Mutations in a nanobody directed at a three-helix bundle protein from Amycolatopsis

Target, a three-helix bundle dimerization domain-containing protein (possibly one domain of it): MTDAHTIGDISSGQLEGRLAALTDRLARSYPAVPPDTVIRLVLNESGRFTYARVRSFVHILVERAARKQLDQRLTRS

Starting binder, a 116-residue nanobody (VHH): QVQLVESGGGLVQPGGRLRLSCAASGFTFRDAIMQWYRQSPGTERELVAAIDVEKGGTDYGDSVKGRFTISRDNAKTTVYLEMNSLKPEDTATYYCSALDIDGEYWGRGTQVTVSS

Structure prediction before any mutation:
Amino acid sequence: MTDAHTIGDISSGQLEGRLAALTDRLARSYPAVPPDTVIRLVLNESGRFTYARVRSFVHILVERAARKQLDQRLTRS
Amino acid sequence: QVQLVESGGGLVQPGGRLRLSCAASGFTFRDAIMQWYRQSPGTERELVAAIDVEKGGTDYGDSVKGRFTISRDNAKTTVYLEMNSLKPEDTATYYCSALDIDGEYWGRGTQVTVSS
């Protein structure tokens, strides 16, 4: 059965582009964190929201979750 | 302790308008994606509209685009759904939902009935 109740359908290429742009922004915002760590974190957080029906907003939640973890990493070190 | 309280539903004629409100408390409002869903008996719940509270970006289901407007008032921690050009197929229970990095929360719903 198709999920006709989602909004903001985007192609996998559009989502991939949004997550790549997010990764780049976060790496610039957190230069003390290795870039590989930022990439892995974004991928992990994106997996948490694959069920969300607000498809066009997934990258926003991923960013917020990732920033919280990156902030915690820097304040606890 | 999260609370989402919808109001503003009712009976309206085709072509009419309504404004729904959702008063939110118990979480950081600015961090949420606020959403309106609707459900008619015997159907699956349909996402109608969403807003990023922090930045104000919005998106809509195809069936309501151009007729419905989602907005928020940060001072009142309240989200609105302005519904114009209402049709009988808009008849449903409308639910407010909040989604943040910690989870998804739901209101009890408010009934909207569009009938002549």
């Amino acid at each position: 059965m198709t999920d006709a109740h989602t909004i903001g359908d985007i192609s996998s290429g559009q989502l991939e582009g949004r997550l790549a742009a997010l990764t780049d922004r976060l790496a610039r915002s957190y230069p003390a964190v290795p870039p590989d760590t930022v990439i892995r974190l974004v991928l992990n957080e994106s997996g948490r929201f694959t069920y969300a029906r607000v498809r066009s907003f997934v990258h926003i939640l991923v960013e917020r979750a990732a920033r919280k973890q990156l902030d915690q990493r820097l304040t606890r070190s | 302790q999260v609370q989402l309280v919808e109001s503003g539903g009712g009976l309206v004629q085709p072509g009419g308008r309504l404004r729904l409100s959702c008063a939110a408390s118990g979480f950081t409002f600015r961090d949420a994606i606020m959403q309106w869903y609707r459900q008619s008996p015997g159907t699956e719940r349909e996402l109608v509209a969403a807003i990023d509270v922090e930045k104000g970006g919005t998106d809509y289901g195809d069936s309501v685009k151009g007729r419905f407007t989602i907005s928020r008032d940060n001072a009142k921690t309240t989200v609105y759904l302005e519904m114009n050009s209402l049709k009988p197929e808009d008849t449903a229970t409308y639910y407010c939902s909040a989604l943040d990095i910690d989870g998804e929360y739901w209101g009890r719903g408010t009934q909207v009935t569009v009938s002549s």

The site comprised the target's helical residues Arg48, Phe49, Ser56, Phe57, Ile60, Leu61, Arg64, Ala65 and Lys68, and its loop residues His5, Ile7, Gly8, Arg53 and Val54. It offered a hydrophobic patch alongside positively charged side chains. The starting binder met it with its three CDR loops and part of its framework. Residues are numbered sequentially along each chain, not by an antibody scheme. All structures and outcomes, whether gains, losses or ties, were computed rather than measured.

Round 1 tested Leu99Gln in CDR3, where the leucine packed against target Leu61. The mutation was predicted to stabilize the complex and was kept. Glutamine still lay against Leu61, while binder Ile101 reached target Phe49 and binder Glu104 formed a salt bridge with target Arg53. Framework contacts from Glu44 to target His5 and from Leu47 to target Arg53 were lost. A polar side chain may have let CDR3 settle more favorably.

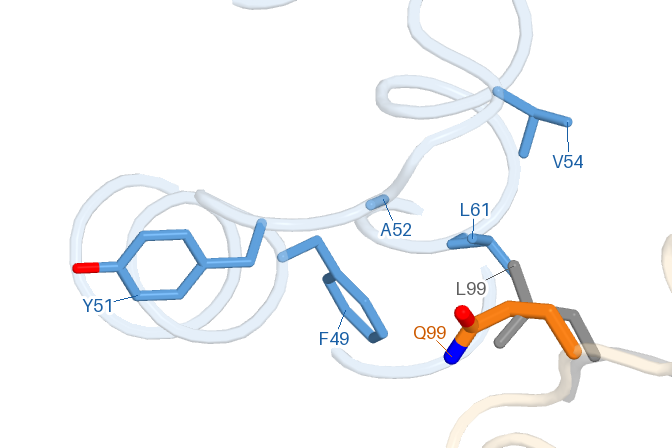
Leu99Gln with target Phe49, Val54 and Leu61 among the residues drawn; in close-ups the old side chain is gray, the new one orange and the target blue. Here and below, any dashes link polar atoms that lie close in one sampled model; the description keeps to bonds found in a majority of the models.

Round 2 made Arg30Ser in CDR1, replacing an arginine that only grazed target Arg64. Computed binding was essentially unchanged, and the mutation was dropped. Serine was equally peripheral, suggesting that this side chain contributed little.

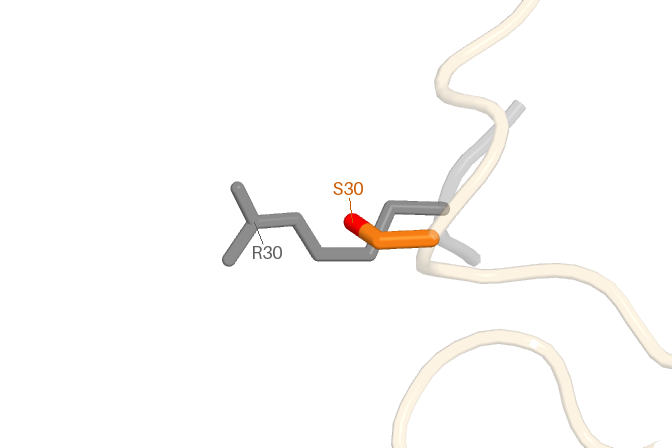
Arg30Ser, with no target residue near enough to draw.

In round 3, Ala32Val enlarged another CDR1 residue at the fringe of target Arg64. The design ranked higher and became the best design so far. Valine remained marginal to the interface, but binder Leu47 moved from target Val54 to Arg53, binder Ala50 moved from target Phe57 to Val54, and binder Asp59 stopped packing on Phe57. The benefit was probably indirect, perhaps through the shape of CDR1.

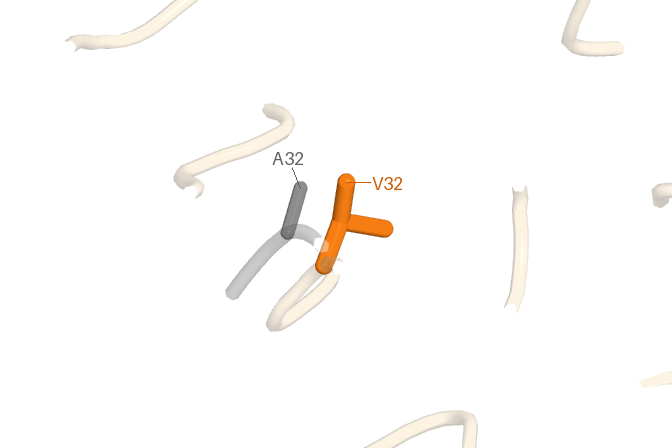
Ala32Val, with no target residue in drawing range.

Round 4 combined Asp31Asn + Ile101Thr. Asp31 in CDR1 now had little contact with target Arg64, whereas Ile101 in CDR3 packed against target Phe49, Arg64, Ala65 and Lys68 and made a backbone hydrogen bond to Arg48. Computed binding went down sharply, and the pair was discarded. Asn31 stayed peripheral, and Thr101 kept the hydrogen bond but lost Phe49 and Lys68. Reduced hydrophobic packing by the smaller, polar threonine was a plausible cause, although the mutations were not separated.

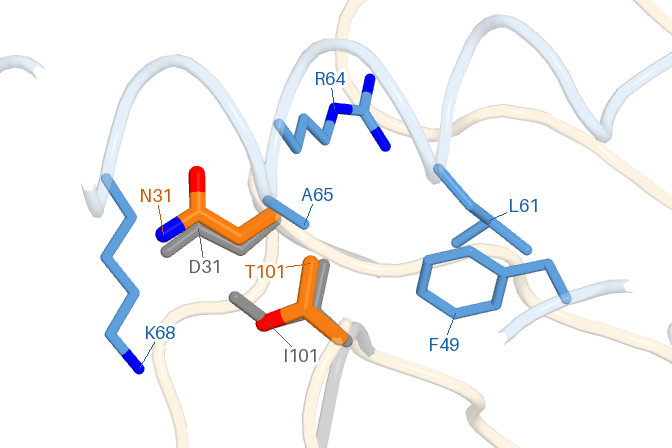
Asp31Asn + Ile101Thr, with target Phe49, Leu61, Arg64, Ala65 and Lys68.

Round 5 tried Val32Tyr, at the valine that lay just within reach of target Arg64. The variant was predicted to bind much more weakly, so valine stayed. Tyrosine made no closer contact, while binder Leu47 and Gln99 regained packing on target Val54 and Leu61, respectively. These contacts did not explain the loss; the large ring may have fitted poorly within CDR1.

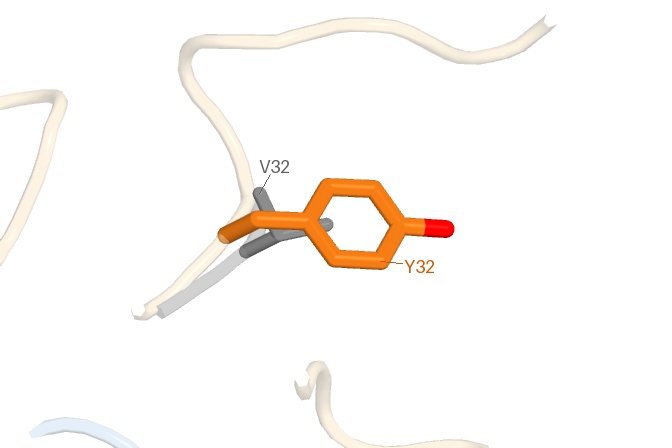
Val32Tyr, with no target residue close enough to show.

Round 6 paired Ile33Gly + Asp59Glu. Ile33 in CDR1 rested on target Phe57 and Leu61, and Asp59 in CDR2 hydrogen-bonded to target Ser56. The design ranked far lower and was rejected. It could not be placed reliably on the target, so its contacts were unknown. Glycine would strip away hydrophobic cover and loosen the loop, while the longer glutamate might misalign the hydrogen bond, and either could have been responsible.

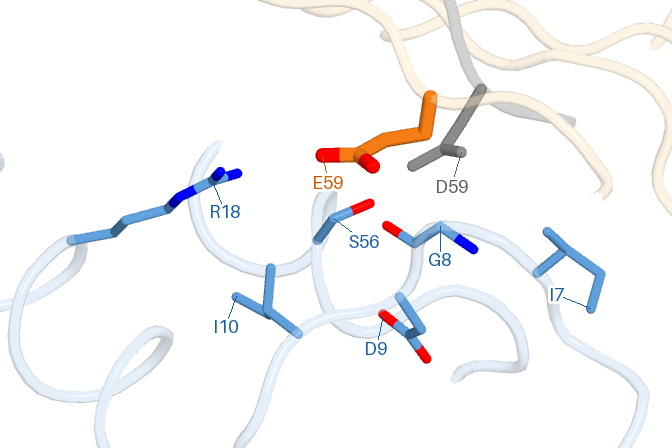
Asp59Glu, with target Ile7, Gly8, Asp9, Ile10, Arg18 and Ser56.

In round 7, Asp31Val + Asp102Asn removed two acidic side chains, the first loosely near target Arg64 and the second, in CDR3, loosely near target Arg48 and Lys68. The pair was predicted to destabilize the complex strongly and was not kept. Val31 remained peripheral and Asn102 hydrogen-bonded to Arg48. Binder Val32 gained packing on target Leu61 and Arg64, as did Gln99 on Leu61, but binder Glu54 lost its salt bridge to Arg64. Weaker charge pairing with this basic surface may have outweighed the added contacts.

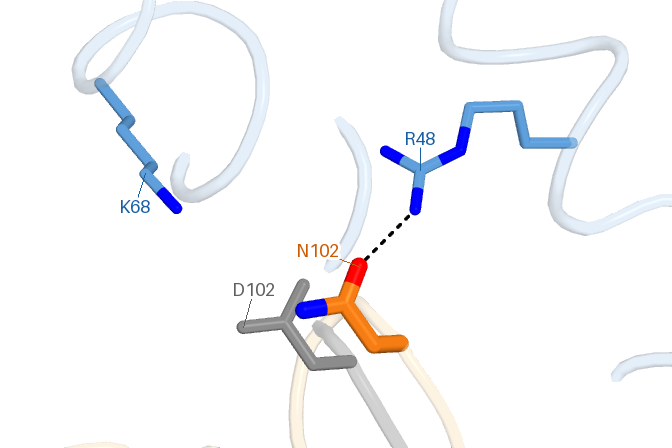
Asp102Asn, with target Arg48 and Lys68.

Round 8 made Glu54Asn in CDR2, where the glutamate formed a salt bridge with target Arg64. Computed binding fell steeply, and glutamate was retained. The shorter, neutral asparagine hardly reached Arg64, and renewed packing of binder Leu47 on target Val54 and binder Gln99 on target Leu61 did not compensate. This single mutation suggested that the charge pair mattered.

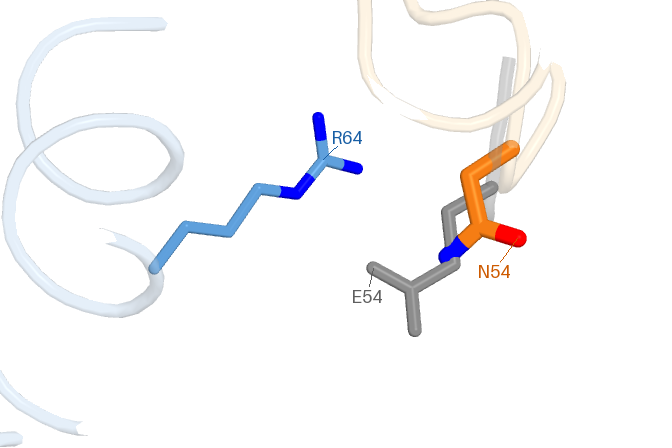
Glu54Asn, with target Arg64.

Round 9 introduced Gly57Ser in CDR2, at a glycine that skimmed the target's Phe57. This variant was predicted to bind more tightly and became the best design so far. Serine packed against the aromatic ring, and binder Lys55 came to rest on target Ile60. A small side chain probably filled a gap and may also have restrained the loop.

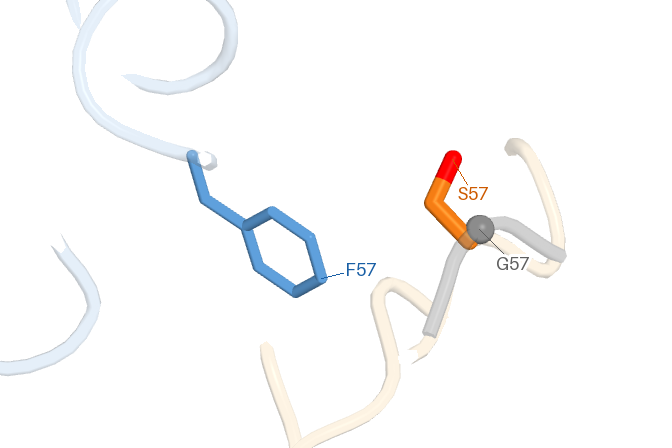
Binder Gly57Ser, with target Phe57.

Round 10 tested Asp31Ser + Asp102Ala. Asp31 was still marginal to target Arg64, while Asp102 now formed a salt bridge with target Lys68. The design ranked much lower and was set aside. Ser31 stayed marginal, and Ala102 had only a faint contact with target Arg48. Binder Asp52 and Lys55 lost packing on target Phe57 and Ile60, respectively, although binder Gln99 regained target Leu61. Together with round 7, this pointed to a need for negative charge at 102, but position 31 had changed both times.

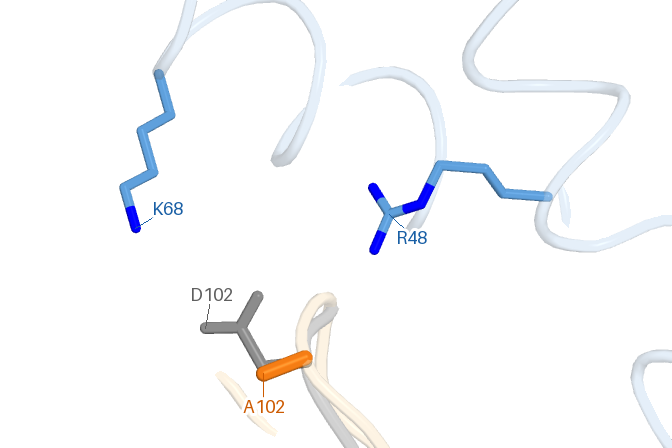
Asp102Ala, with target Arg48 and Lys68.

Round 11 repeated Arg30Ser on the updated binder, whose arginine still scarcely met target Arg64. The ranking was again about level, and the mutation was left out. Serine was just as remote, consistent with a tolerant position.

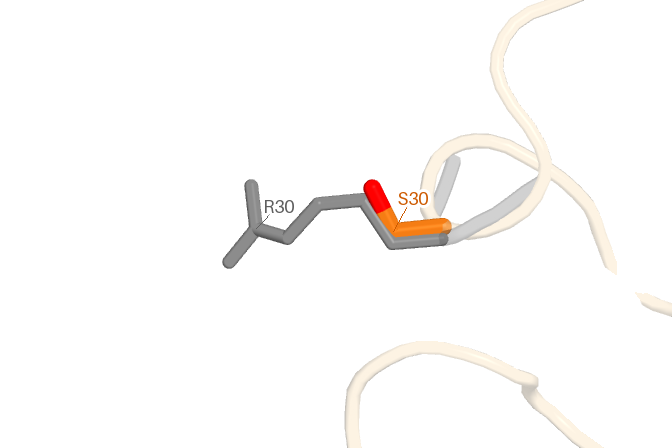
Arg30Ser, with no target residue within drawing distance.

Round 12 combined Asp31Ile + Asp52Ala. Asp31 lay at the edge of target Arg64, and Asp52 in CDR2 packed on target Phe57 and Ile60 and formed a salt bridge with Arg64. Computed binding went up, and both mutations were carried forward. Ile31 remained peripheral, and Ala52 touched only Phe57. Binder Val32 now packed on target Leu61 and Arg64 and binder Gln99 on Leu61, while binder Gln35 drew away from target Val54. Removing a charge from the hydrophobic patch, together with closer CDR1 packing, may have repaid the lost salt bridge, but neither mutation could be credited alone.

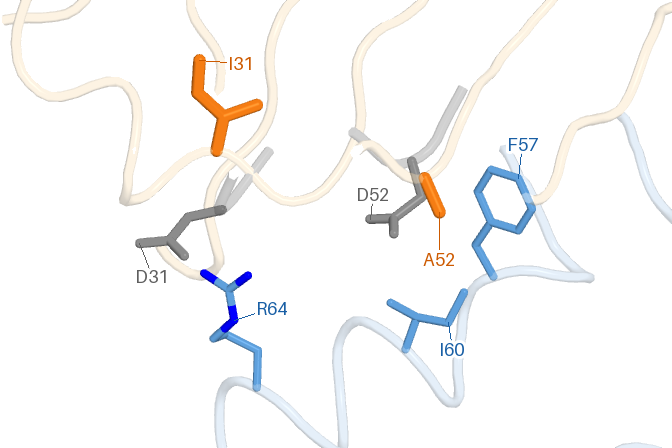
Asp31Ile + Asp52Ala, with target Phe57, Ile60 and Arg64.

Round 13 examined Ile51Asn + Ile101Phe. Ile51 in CDR2 only brushed target Phe57, whereas Ile101 packed on target Phe49, Arg64 and Ala65 and bonded through its backbone to Arg48. The pair was predicted to destabilize the complex severely and was dropped. Asn51 stayed peripheral, and Phe101 kept the packing but lost the hydrogen bond. The salt bridge that binder Asp102 by then made with target Arg48 also disappeared, as did the backbone hydrogen bond from binder Arg45 to target His5. The ring may have displaced CDR3, or asparagine may have disturbed the nanobody's core.

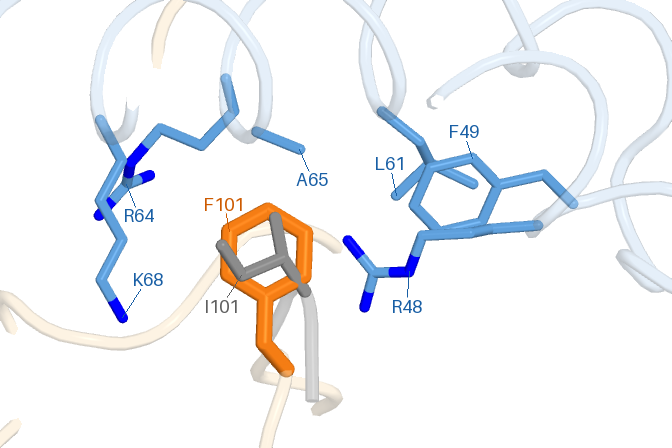
Ile101Phe, with target Arg48, Phe49, Leu61, Arg64, Ala65 and Lys68.

In round 14, Ile31Asp + Val32Ala restored two starting residues, replacing an isoleucine that grazed target Arg64 and a valine that packed on target Leu61 and Arg64. The variant was predicted to bind far more weakly and was rejected. Asp31 packed against Arg64 and formed a salt bridge with it, but Ala32 made no stable contact. Binder Gln35 regained target Val54, while binder Arg45 and Asp102 lost their bonds to target His5 and Arg48. The new salt bridge apparently could not offset these losses.

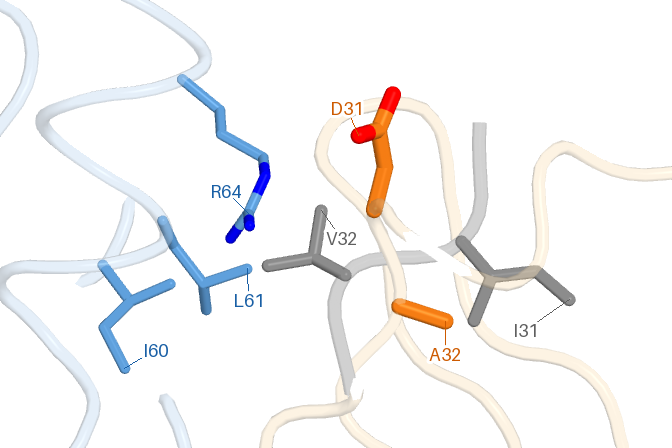
Ile31Asp + Val32Ala, with target Ile60, Leu61 and Arg64.

Round 15 applied Val32Ala alone to the same valine on target Leu61 and Arg64. Computed binding again went down sharply, so valine remained. Alanine had no lasting contact, the Gln35, Arg45 and Asp102 changes recurred, and binder Gln99 also left Leu61. This mutation was therefore sufficient for a large predicted loss. With alanine seemingly too small and tyrosine too large, position 32 appeared to need an intermediate size.

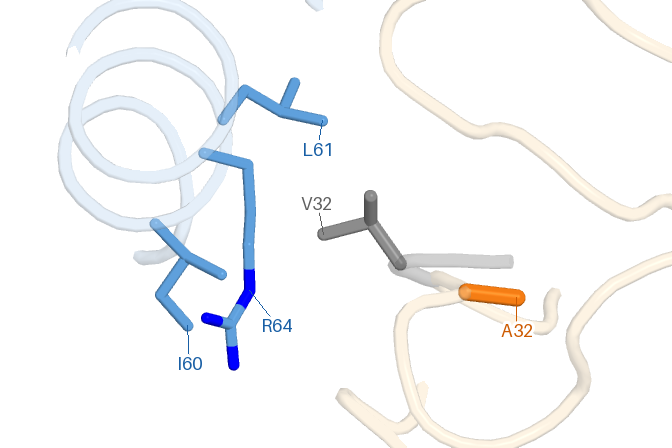
Val32Ala, with target Ile60, Leu61 and Arg64.

Round 16 tested Phe29Leu in CDR1, where the phenylalanine had minimal contact with target Arg64. The effect on predicted stability was neutral, and the mutation was not adopted. Leu29 made a backbone hydrogen bond to Arg64, which seemingly brought no net benefit.

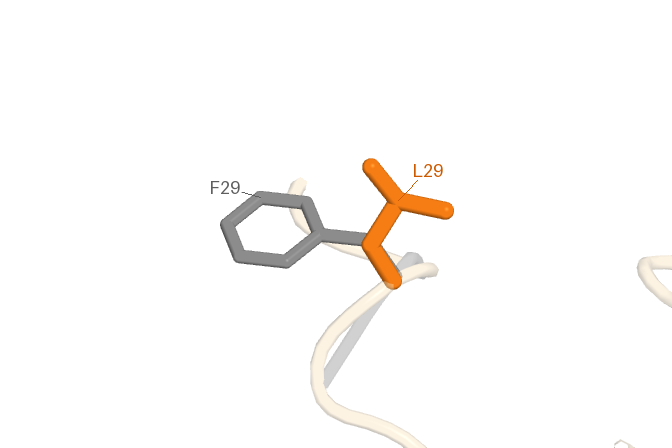
Phe29Leu, with no target residue near enough to appear.

Round 17 made Gln99Glu, at the glutamine packed against target Leu61. The design ranked about the same, and glutamine stayed. Glutamate only skirted target Arg53 and Leu61. Attraction to the arginine may have balanced the lost packing, in keeping with a position that suited polar side chains.

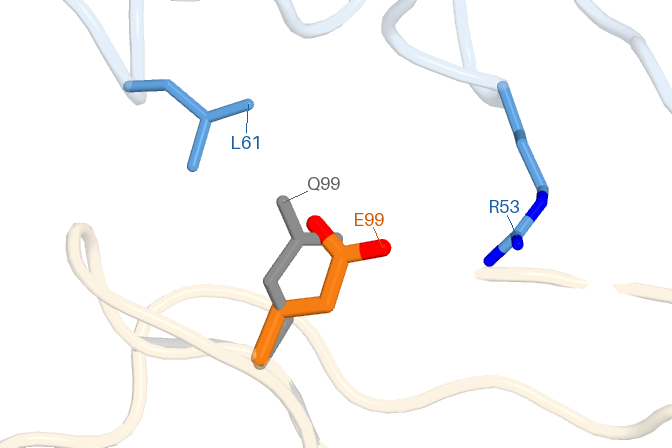
Gln99Glu, with target Arg53 and Leu61.

Round 18 tried Gln35Tyr in CDR1, where glutamine sat just off target Val54. The design ranked lower and was not kept. Tyrosine packed on target Arg53 and Val54, but binder Arg45 lost its hydrogen bond to target His5, and binder Ala50 and Ile101 lost target Val54 and Phe49, respectively. The ring probably gained its contacts by pushing other parts of the interface apart.

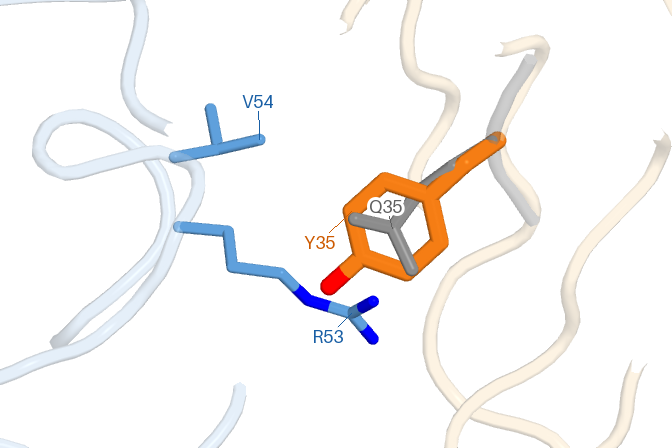
Gln35Tyr, with target Arg53 and Val54.

The best design overall came from round 12 and carried Asp31Ile + Ala32Val + Asp52Ala + Gly57Ser + Leu99Gln. It ranked far higher than the starting binder, and its interface was predicted with confidence.

Final sequence: QVQLVESGGGLVQPGGRLRLSCAASGFTFRIVIMQWYRQSPGTERELVAAIAVEKGSTDYGDSVKGRFTISRDNAKTTVYLEMNSLKPEDTATYYCSAQDIDGEYWGRGTQVTVSS

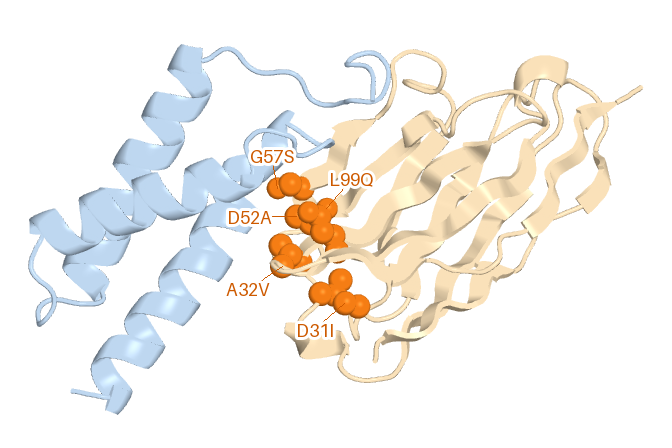
The final complex, with the target pale blue, the binder pale orange and side chains that differ from the start as orange spheres.

The predictions favored compact side chains over the target's hydrophobic patch: binder Val32 and Ile33 on target Leu61, binder Ile33, Ala52 and Ser57 on target Phe57, and binder Ile101 against target Phe49, Arg64 and Ala65. Position 99 accepted glutamine or glutamate, with glutamine preferred to leucine. Around the patch, they favored acidic residues facing the target's basic side chains, namely Glu54 near Arg64 and, less certainly, Asp102 at Arg48 and Glu104 at Arg53. Binder Asp59 hydrogen-bonded to target Ser56, and framework Tyr37, Glu44, Arg45 and Leu47 held the target's loops at His5, Ile7 and Arg53. Positions 29 and 30 tolerated the substitutions tried.

The predictions argued against alanine or tyrosine at 32, tyrosine at 35 and asparagine at 54. On evidence from paired mutations only, they also disfavored replacing Ile101, neutralizing Asp102, or changing Ile33 and Asp59 together. A salt bridge was not valuable everywhere, since the best design did without the one at position 52, and extra contacts were a poor guide when they came at the cost of the existing fit.